Changing an antibody Fv against a DUF2283 domain-containing protein

The target is a DUF2283 domain-containing protein from the Microgenomates group, and the sequence used may be one domain of it. Its site consists mostly of strands and loops, with part of a helix at one edge.

Target sequence: MARVKYRYDQEDDVLMVFLGKGKIDDAQQSGNIISHLSAKGELLLLEILNASKFLKETSEVFPKEVKQQALAS

Starting Fv: VH: EVQLVQSGAEVKKPGASVKVSCKASGFTFNFKYTHWVRQRPGQGLEWIGWIDSEFEHVMFDPKFQGKARITVDASISTAYLELSRLRSDDTAVYYCSRKRLLYWGQGTLVTVSS VL: AVVMTQTPLSLPVTLGQPASISCKSSQSLLDTVGDNWLNWFQQRPGQSPKRLIYLASKRDSGVPDRFSGSGSGTDFTLKISRVEAEDLGVYYCWQGYLRHHTFGQGTKLEIK

Here is the predicted structure of the unmutated complex.
Amino acid sequence: MARVKYRYDQEDDVLMVFLGKGKIDDAQQSGNIISHLSAKGELLLLEILNASKFLKETSEVFPKEVKQQALAS
Amino acid sequence: EVQLVQSGAEVKKPGASVKVSCKASGFTFNFKYTHWVRQRPGQGLEWIGWIDSEFEHVMFDPKFQGKARITVDASISTAYLELSRLRSDDTAVYYCSRKRLLYWGQGTLVTVSS
Amino acid sequence: AVVMTQTPLSLPVTLGQPASISCKSSQSLLDTVGDNWLNWFQQRPGQSPKRLIYLASKRDSGVPDRFSGSGSGTDFTLKISRVEAEDLGVYYCWQGYLRHHTFGQGTKLEIK
């Protein structure tokens, strides 16, 4: 099982999803999702803005423990 | 009680560098995003950038790219703004801020003069 | 970059009368789940800025109810229903949704 690390920033209501190690070179934003990429184009980190509200509307996409952490805020 | 306390005023000559500190107290946990904001005399507020204290990712307004560096020392709950190759138009009050600009430091006056 | 345009830049008022400040964003601040990421700030002379309004219309704790924010997408308004002497100073809008975050130019509220 791949270990995806999650960090919920309660102060700013941002969910961070860590997908890989490496130096972030670029970022692309599509609505509430910011994708951080390596120089080789590998997806390293996702930031999800307005996470508590976003996850209610897209809850079937993310793991239950991540949703519970964000929604409890 | 939540506080952001900044280092004291600085007087610098053109071409020098300055490092302003912002120490957080009353926050016993992570500083996710610390923002830096500039206000030149008689002017409005300008957002400089932010740092994620855990992973040390930074974002800058393009006009500060290469001019500013933002760092953090999480062990002492302190963020830093470093400005290089100072010019007279860098004279300003520099603020740190947190939680989408809800909490603000008292400001640090940096004066650049010959 | 997102440009935030405030009007007017100077707003002379009579105490006890209403005031209205406009902020226009060059790009929509409406996120994918229906929130508008526009904040309003007050700066009294010699003080740090103070956040008044977040998410376009929500007052921060301790902010008097004479302050209200409205708007969506690109057009936003801050209203003060009855101006008091303590309200004098400069007001800024700020967007925290799109890279890179930006302030409006400020609106100076002053006695006339």

H: and L: mark the binder's heavy and light chains, numbered sequentially along each chain; residues without a prefix belong to the target. Initially, the heavy chain faced the acidic loop around Glu11 and Asp12 and the hydrophobic residues Met16, Phe18 and Ile24, while the light chain faced Gln29, Asn32, Asn50 and Lys53.

Each variant was compared with the parent, meaning the best design up to that point. All structures, and all gains, losses and ties, were computed rather than measured.

1. H:N30Y scored below the parent. H:Asn30, in CDR-H1, had no consistent contact with the target, and the tyrosine variant could not be placed reliably. The contacts did not explain the loss, and the change was dropped.

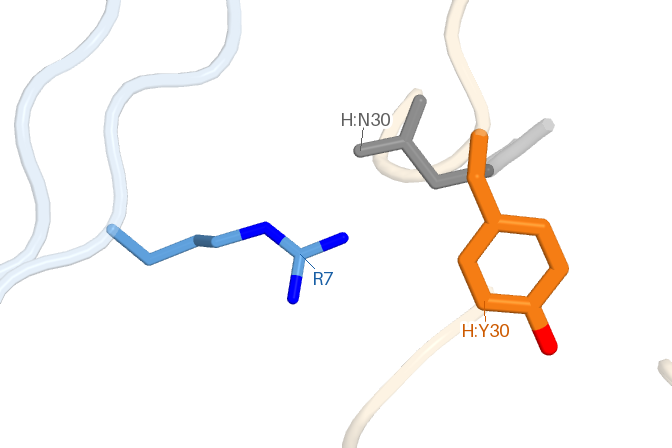
H:N30Y near Arg7, with the variant laid onto the parent's pose; in close-ups the old side chain is gray, the new one orange and target residues blue. Each close-up shows one of several predicted models, with close polar atoms joined by dashes; the text goes by what most predictions agree on, which may be fewer bonds.

2. L:D35Y underperformed badly in silico. L:Asp35, in CDR-L1, had hydrogen-bonded to Asn50 and formed a salt bridge with Lys53, whereas tyrosine left the binding mode uncertain. A bulky neutral ring probably could not replace a short carboxylate suited to both partners.

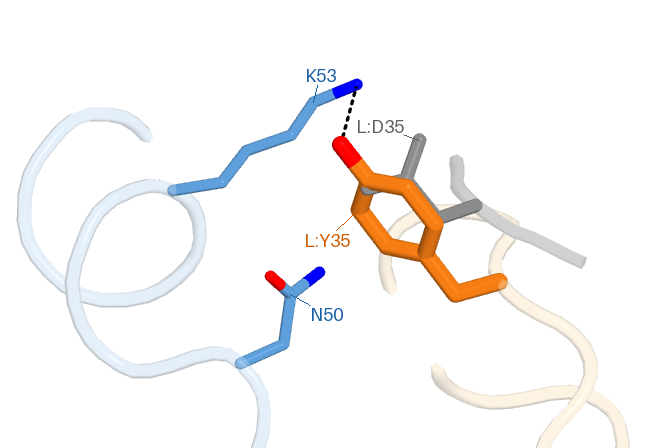
L:D35Y with Asn50 and Lys53.

3. H:F31G, L:V33Y, L:W37Y and L:Y97F together outperformed the parent in silico. L:Tyr33 kept valine's contacts with Asn50 and the helix residues Lys53, Phe54 and Glu57, and also reached Asn32. L:Tyr37 hydrogen-bonded to the backbone of Asn50, a residue tryptophan had only rested against. L:Phe97 gave up tyrosine's interactions with Gly31 and Asn32 but kept Leu49 and the backbone hydrogen bond to Gln29. H:Gly31 grazed Asp9 and Met16, where phenylalanine had made no lasting contact. Better coverage around Asn50 may have helped, though no change was isolated. All four were carried forward.

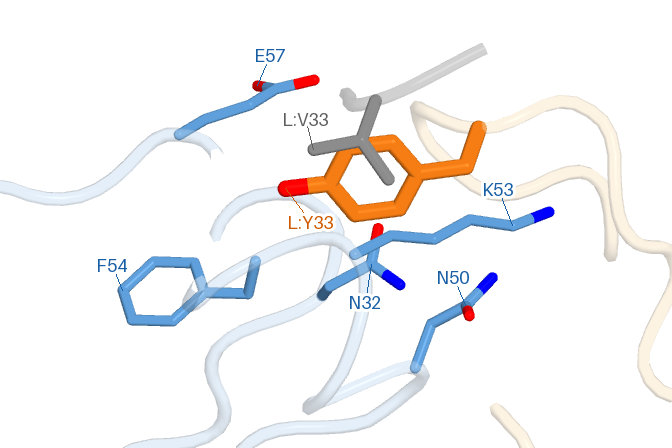
L:V33Y with Asn32, Asn50, Lys53, Phe54 and Glu57.

4. Combining H:Y33N with L:D31Q gave a variant that scored far below the parent. H:Tyr33 had lain against Met16 and Glu47 and hydrogen-bonded to the latter, while L:Asp31 had hydrogen-bonded to Asn32 and Asn50. No dependable complex emerged. Both replacements were polar, but a shorter side chain at one position and a longer one at the other may have missed these partners.

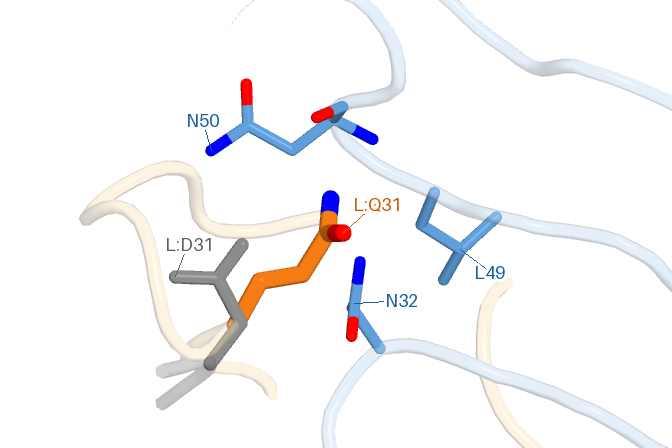
L:D31Q with Asn32, Leu49 and Asn50.

5. H:F55V with L:D31A also fell far below the parent's score. H:Phe55, in CDR-H2, had covered Lys5, Arg7 and Phe18, and the variant had no well-defined placement. Valine offers much less surface than a ring, and alanine cannot make the side-chain hydrogen bonds of L:Asp31, so either change could have been responsible.

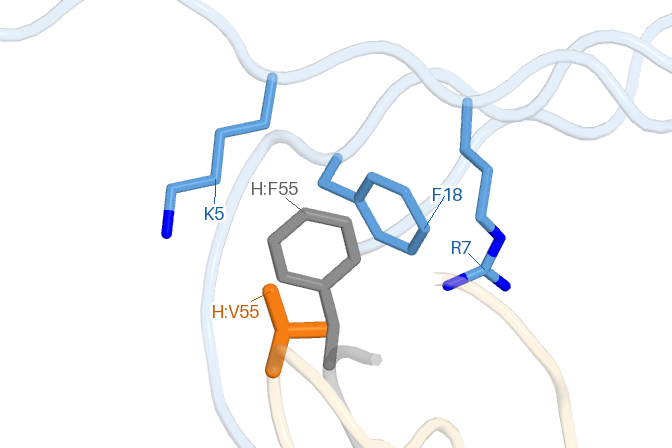
H:F55V with Lys5, Arg7 and Phe18.

6. H:G31N, H:W50I, H:F55M and H:M59W scored about level with the parent. H:Ile50 lost tryptophan's contact with His36, but H:Trp59 picked up that residue, which methionine had only brushed. H:Met55 retained Phe18 while losing Lys5 and Arg7, and H:Asn31 reached Glu11. Gains and losses may have cancelled, and none of the changes was kept.

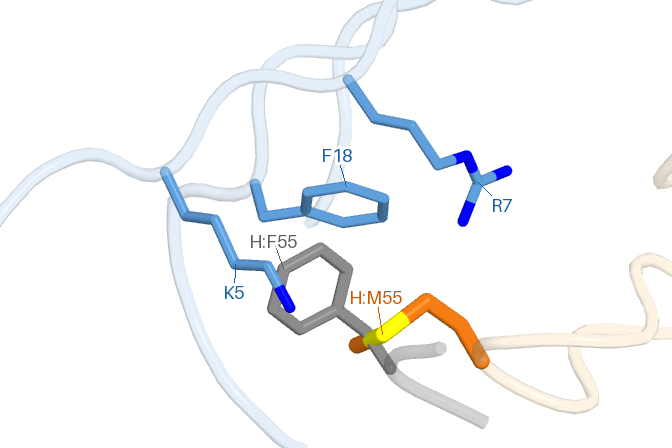
H:F55M with Lys5, Arg7 and Phe18.

7. On its own, H:Y33D underperformed the parent in silico. Aspartate made no stable contact, giving up tyrosine's packing with Met16 and hydrogen bond to Glu47. H:Arg100 formed a salt bridge with Glu47, but neighbouring contacts with Met16, His36 and Glu11 disappeared. A short acid was probably a poor match for a spot both hydrophobic and acidic.

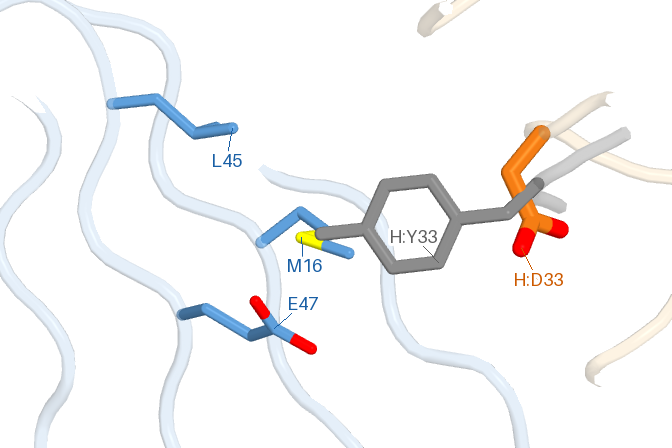
H:Y33D with Met16, Leu45 and Glu47.

8. L:L98F scored above the parent. In CDR-L3, leucine had only just reached Gln29, whereas phenylalanine settled against it, plausibly because a flat ring offers the glutamine a broader surface. Elsewhere, H:Tyr33 gained Val14, H:Phe55 gained Met16, and the salt bridge to Glu11 passed from H:Lys32 to H:Arg98, so the benefit may not have been purely local. This variant became the parent.

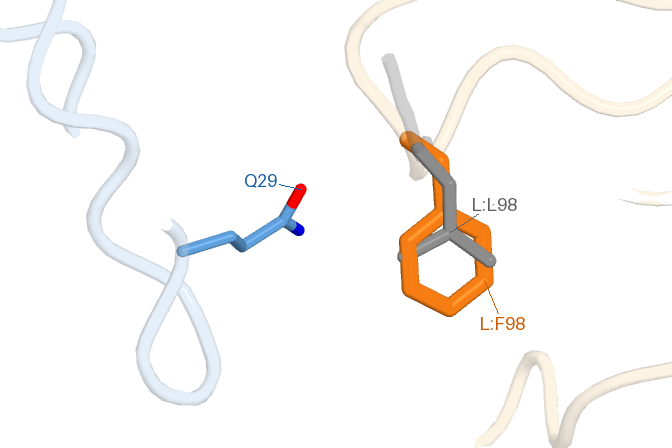
L:L98F with Gln29.

9. With H:H57F, L:D31Q, L:D35L and L:Y37L, the design scored far below the parent. H:His57 had contacted Phe18, Ile24, Leu45 and the Gly20 backbone, and each of the replaced light-chain residues had hydrogen-bonded to Asn50. The variant could not be positioned with confidence. Disrupting that polar cluster, including the salt bridge to Lys53, was a likely cause, and the effect of H:H57F could not be separated.

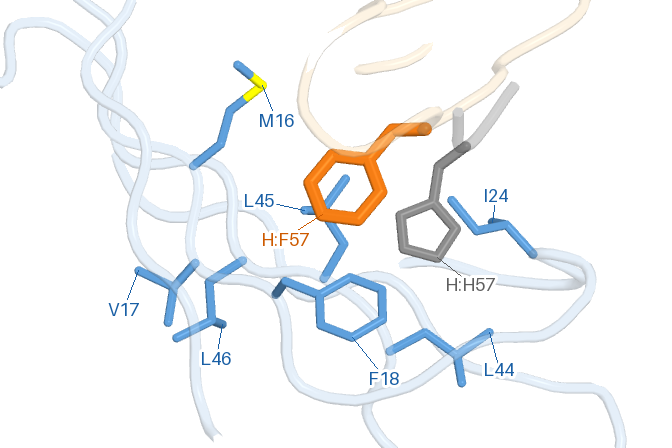
H:H57F near Phe18, Ile24, Leu44 and Leu45, with the variant laid onto the parent's pose.

10. The set H:F55I, L:T32S, L:Y37I and L:F98K underperformed by a wide margin in silico. The binder shifted, and H:Ile55 met Ile24 and Leu45, leaving Lys5, Arg7, Met16 and Phe18. L:Ile37 lost the hydrogen bond to the Asn50 backbone, and L:Lys98 hardly reached Gln29. L:Ser32 preserved threonine's hydrogen bonds to Asn32, so the loss of the aromatic side chains seemed the likelier problem.

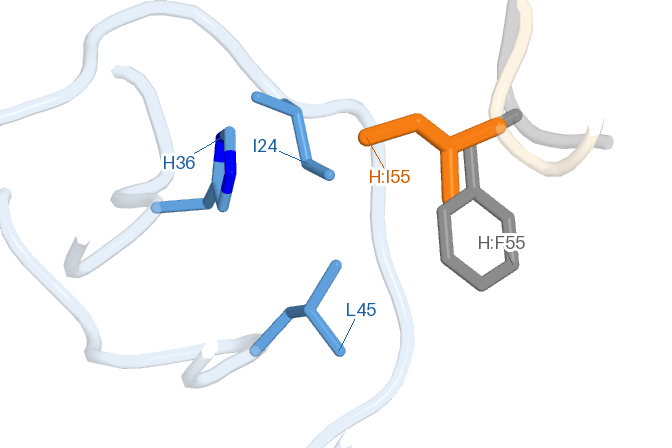
H:F55I with Ile24, His36 and Leu45, with the old binder laid onto the new pose.

11. L:T32V scored about the same as the parent. Valine kept the backbone hydrogen bond to Asn32 and replaced the hydroxyl's hydrogen bond with simple packing. The two side chains have similar shapes, and the hydroxyl apparently mattered little. Threonine stayed.

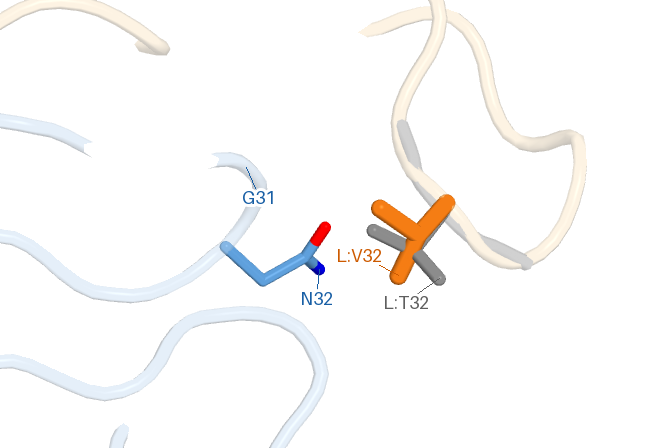
L:T32V with Gly31 and Asn32.

12. Paired, H:D52E and H:H57F outperformed the parent in silico. H:Phe57 gave up histidine's hydrogen bond to the Gly20 backbone but added Leu44 to its contacts with Phe18, Ile24 and Leu45. H:Glu52 lay against Met16 as aspartate had, and H:Arg100 gained a hydrogen bond to the Asp12 backbone. A nonpolar ring plausibly suited this hydrophobic patch, although neither change was tested alone. Both were kept, and the result pointed to the light-chain changes as the trouble in variant 9.

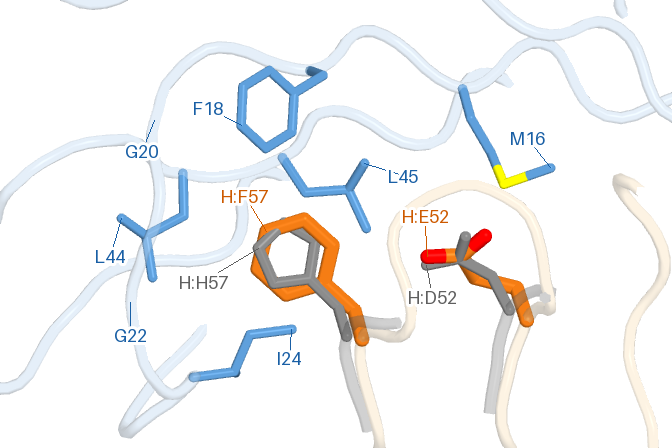
H:H57F and H:D52E with Met16, Phe18, Ile24, Leu44 and Leu45.

13. A variant carrying H:F57Y, H:R98E, L:Y37N and L:F97G scored far below the parent. Its position on the target was unresolved. H:Arg98 had formed a salt bridge with Glu11, which glutamate would be expected to repel. Glycine removed the ring beside Leu49, asparagine may have been too short to reach the Asn50 backbone, and H:Tyr57 added a hydroxyl to a ring that had faced hydrophobic residues. Any of these could have contributed.

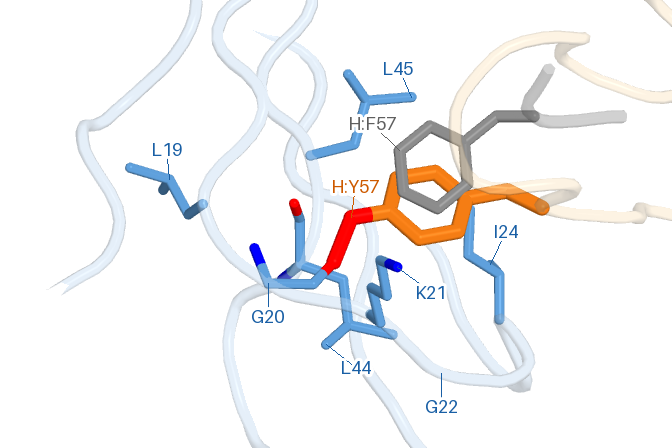
H:F57Y with Gly20, Ile24, Leu44 and Leu45.

14. H:Y33S, H:F55H, L:Y33S and L:F97M together underperformed severely in silico. The original rings had covered Val14, Met16 and Glu47 (H:Tyr33), Lys5, Arg7 and Phe18 (H:Phe55), the helix (L:Tyr33) and Leu49 (L:Phe97). No trustworthy arrangement was found for the variant, probably because so much contact surface was removed from both chains at once.

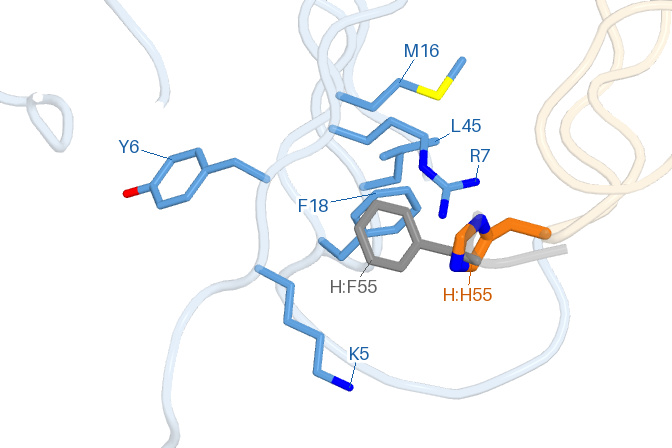
H:F55H with Lys5, Arg7, Met16 and Phe18.

15. H:F55Y plus L:T32V roughly tied with the parent's score. H:Tyr55 stayed on Lys5 and Phe18 and added a hydrogen bond to Lys5, but lost Arg7 and Met16. L:Val32 behaved as in variant 11. Tyrosine therefore looked like an even trade at H:55, and the parent was retained.

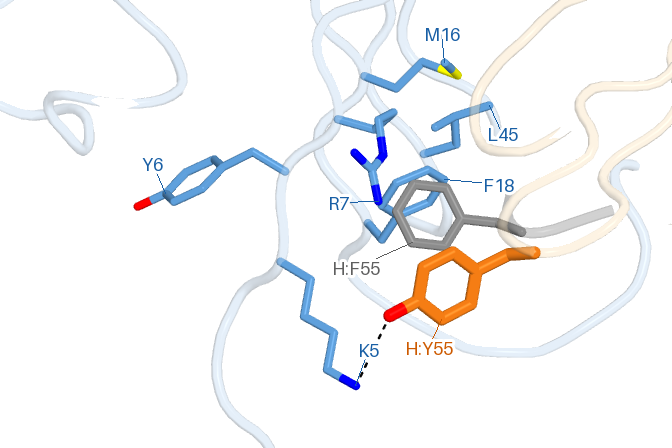
H:F55Y with Lys5, Arg7, Met16 and Phe18.

16. Together, H:F27Y, H:K32A, H:K99Y and L:F98Q scored far below the parent. H:Lys32 had hydrogen-bonded to Gln10 and touched Glu11, whereas alanine only skimmed Asp9. H:Tyr99 kept lysine's contact with Glu11, and H:Tyr27 added a hydrogen bond to it. L:Gln98 nearly lost Gln29. Removing two positive charges beside the acidic loop, along with the ring at L:98, may have outweighed the new bond.

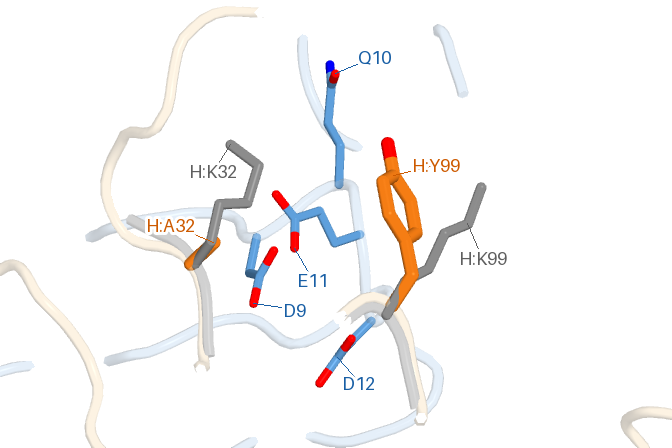
H:K32A and H:K99Y with Asp9, Gln10, Glu11 and Asp12.

17. The combination H:G31S, H:K32R, H:E52P and L:F98V underperformed the parent in silico. H:Arg32 kept the charge but not lysine's contacts with Gln10 and Glu11, and L:Val98 made only a marginal contact with Gln29. H:Ser31 remained peripheral and H:Pro52 still met Met16. L:Arg99 gained a salt bridge to Glu47, while L:Tyr37 lost its bond to Asn50. The lost contacts could account for the drop, though no single change could be blamed.

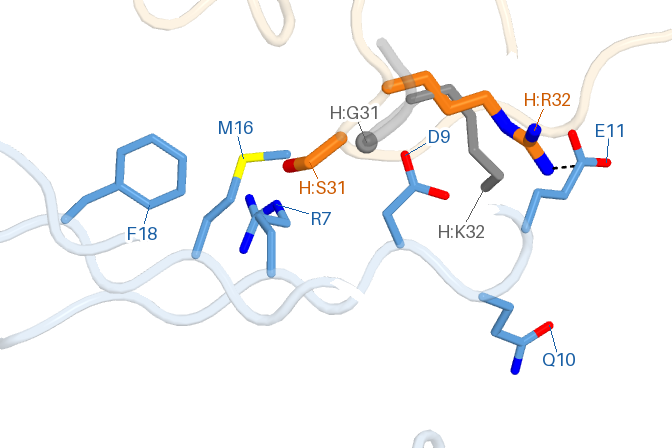
H:G31S and H:K32R with Arg7, Asp9, Gln10 and Glu11.

18. H:G31E, H:F57I, H:K99N and H:R100Y scored far below the parent. H:Ile57 held Phe18 and Ile24 but no longer reached Leu44 or Leu45. H:Tyr100 touched Asp12 and Val14 without arginine's hydrogen bonds to Asp12. H:Asn99 hydrogen-bonded to Glu11, and H:Glu31 stayed at the fringe near Asp9. Losing two positive charges and adding a negative one near the acidic loop probably hurt, as may the reduced hydrophobic coverage.

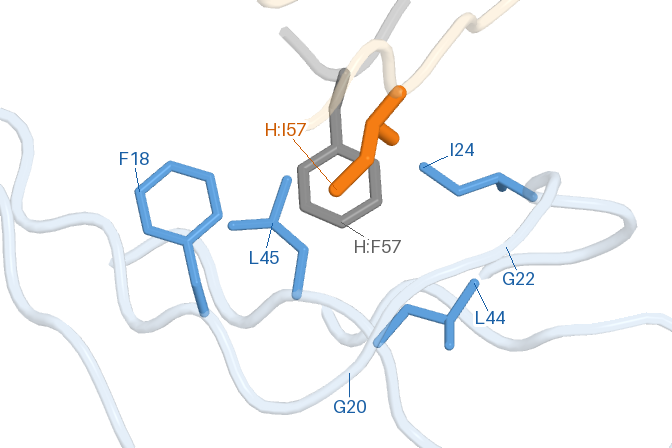
H:F57I with Phe18, Ile24, Leu44 and Leu45.

The best design was variant 12, which scored far above the starting Fv and had a confidently predicted interface. It carried H:F31G, H:D52E, H:H57F, L:V33Y, L:W37Y, L:Y97F and L:L98F.

Final Fv: VH: EVQLVQSGAEVKKPGASVKVSCKASGFTFNGKYTHWVRQRPGQGLEWIGWIESEFEFVMFDPKFQGKARITVDASISTAYLELSRLRSDDTAVYYCSRKRLLYWGQGTLVTVSS VL: AVVMTQTPLSLPVTLGQPASISCKSSQSLLDTYGDNYLNWFQQRPGQSPKRLIYLASKRDSGVPDRFSGSGSGTDFTLKISRVEAEDLGVYYCWQGFFRHHTFGQGTKLEIK

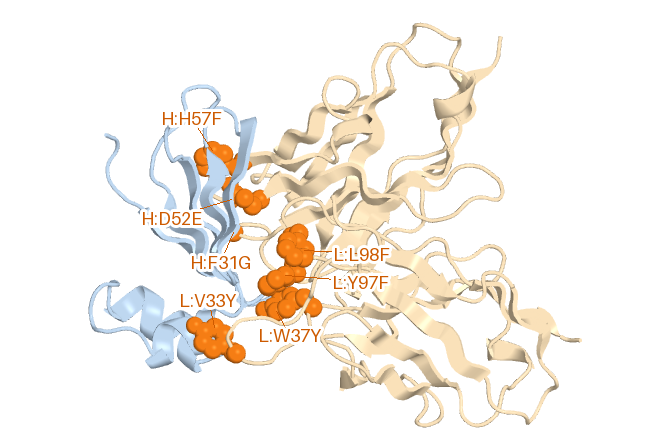
The final complex, with the target pale blue, the binder pale orange and side chains differing from the start as orange spheres.

For this target, the predictions favor aromatic side chains across the strands: H:Tyr33 over Val14 and Met16 with a hydrogen bond to Glu47, H:Phe57 on Phe18, Ile24, Leu44 and Leu45, and L:Phe98 against Gln29. At H:55, beside Lys5, Arg7 and Phe18, phenylalanine or tyrosine served, and methionine appeared in a tied variant. The best design also placed L:Tyr33 on the helix and L:Phe97 on Leu49.

Around Asn32, Asn50 and Lys53, the predictions favor the short acids L:Asp31 and L:Asp35 and the hydroxyl of L:Tyr37, while L:32 tolerated valine. Facing Glu11 and Asp12, they favor keeping the positive charges of H:Lys32, H:Arg98, H:Lys99 and H:Arg100.

Single changes gave the clearest evidence, supporting phenylalanine at L:98 and arguing against aspartate at H:33 and tyrosine at L:35 or H:30. The combined changes suggest avoiding small replacements for the interface rings, disruption of the hydrogen bonds to Asn50, and loss of positive charge opposite the acidic loop.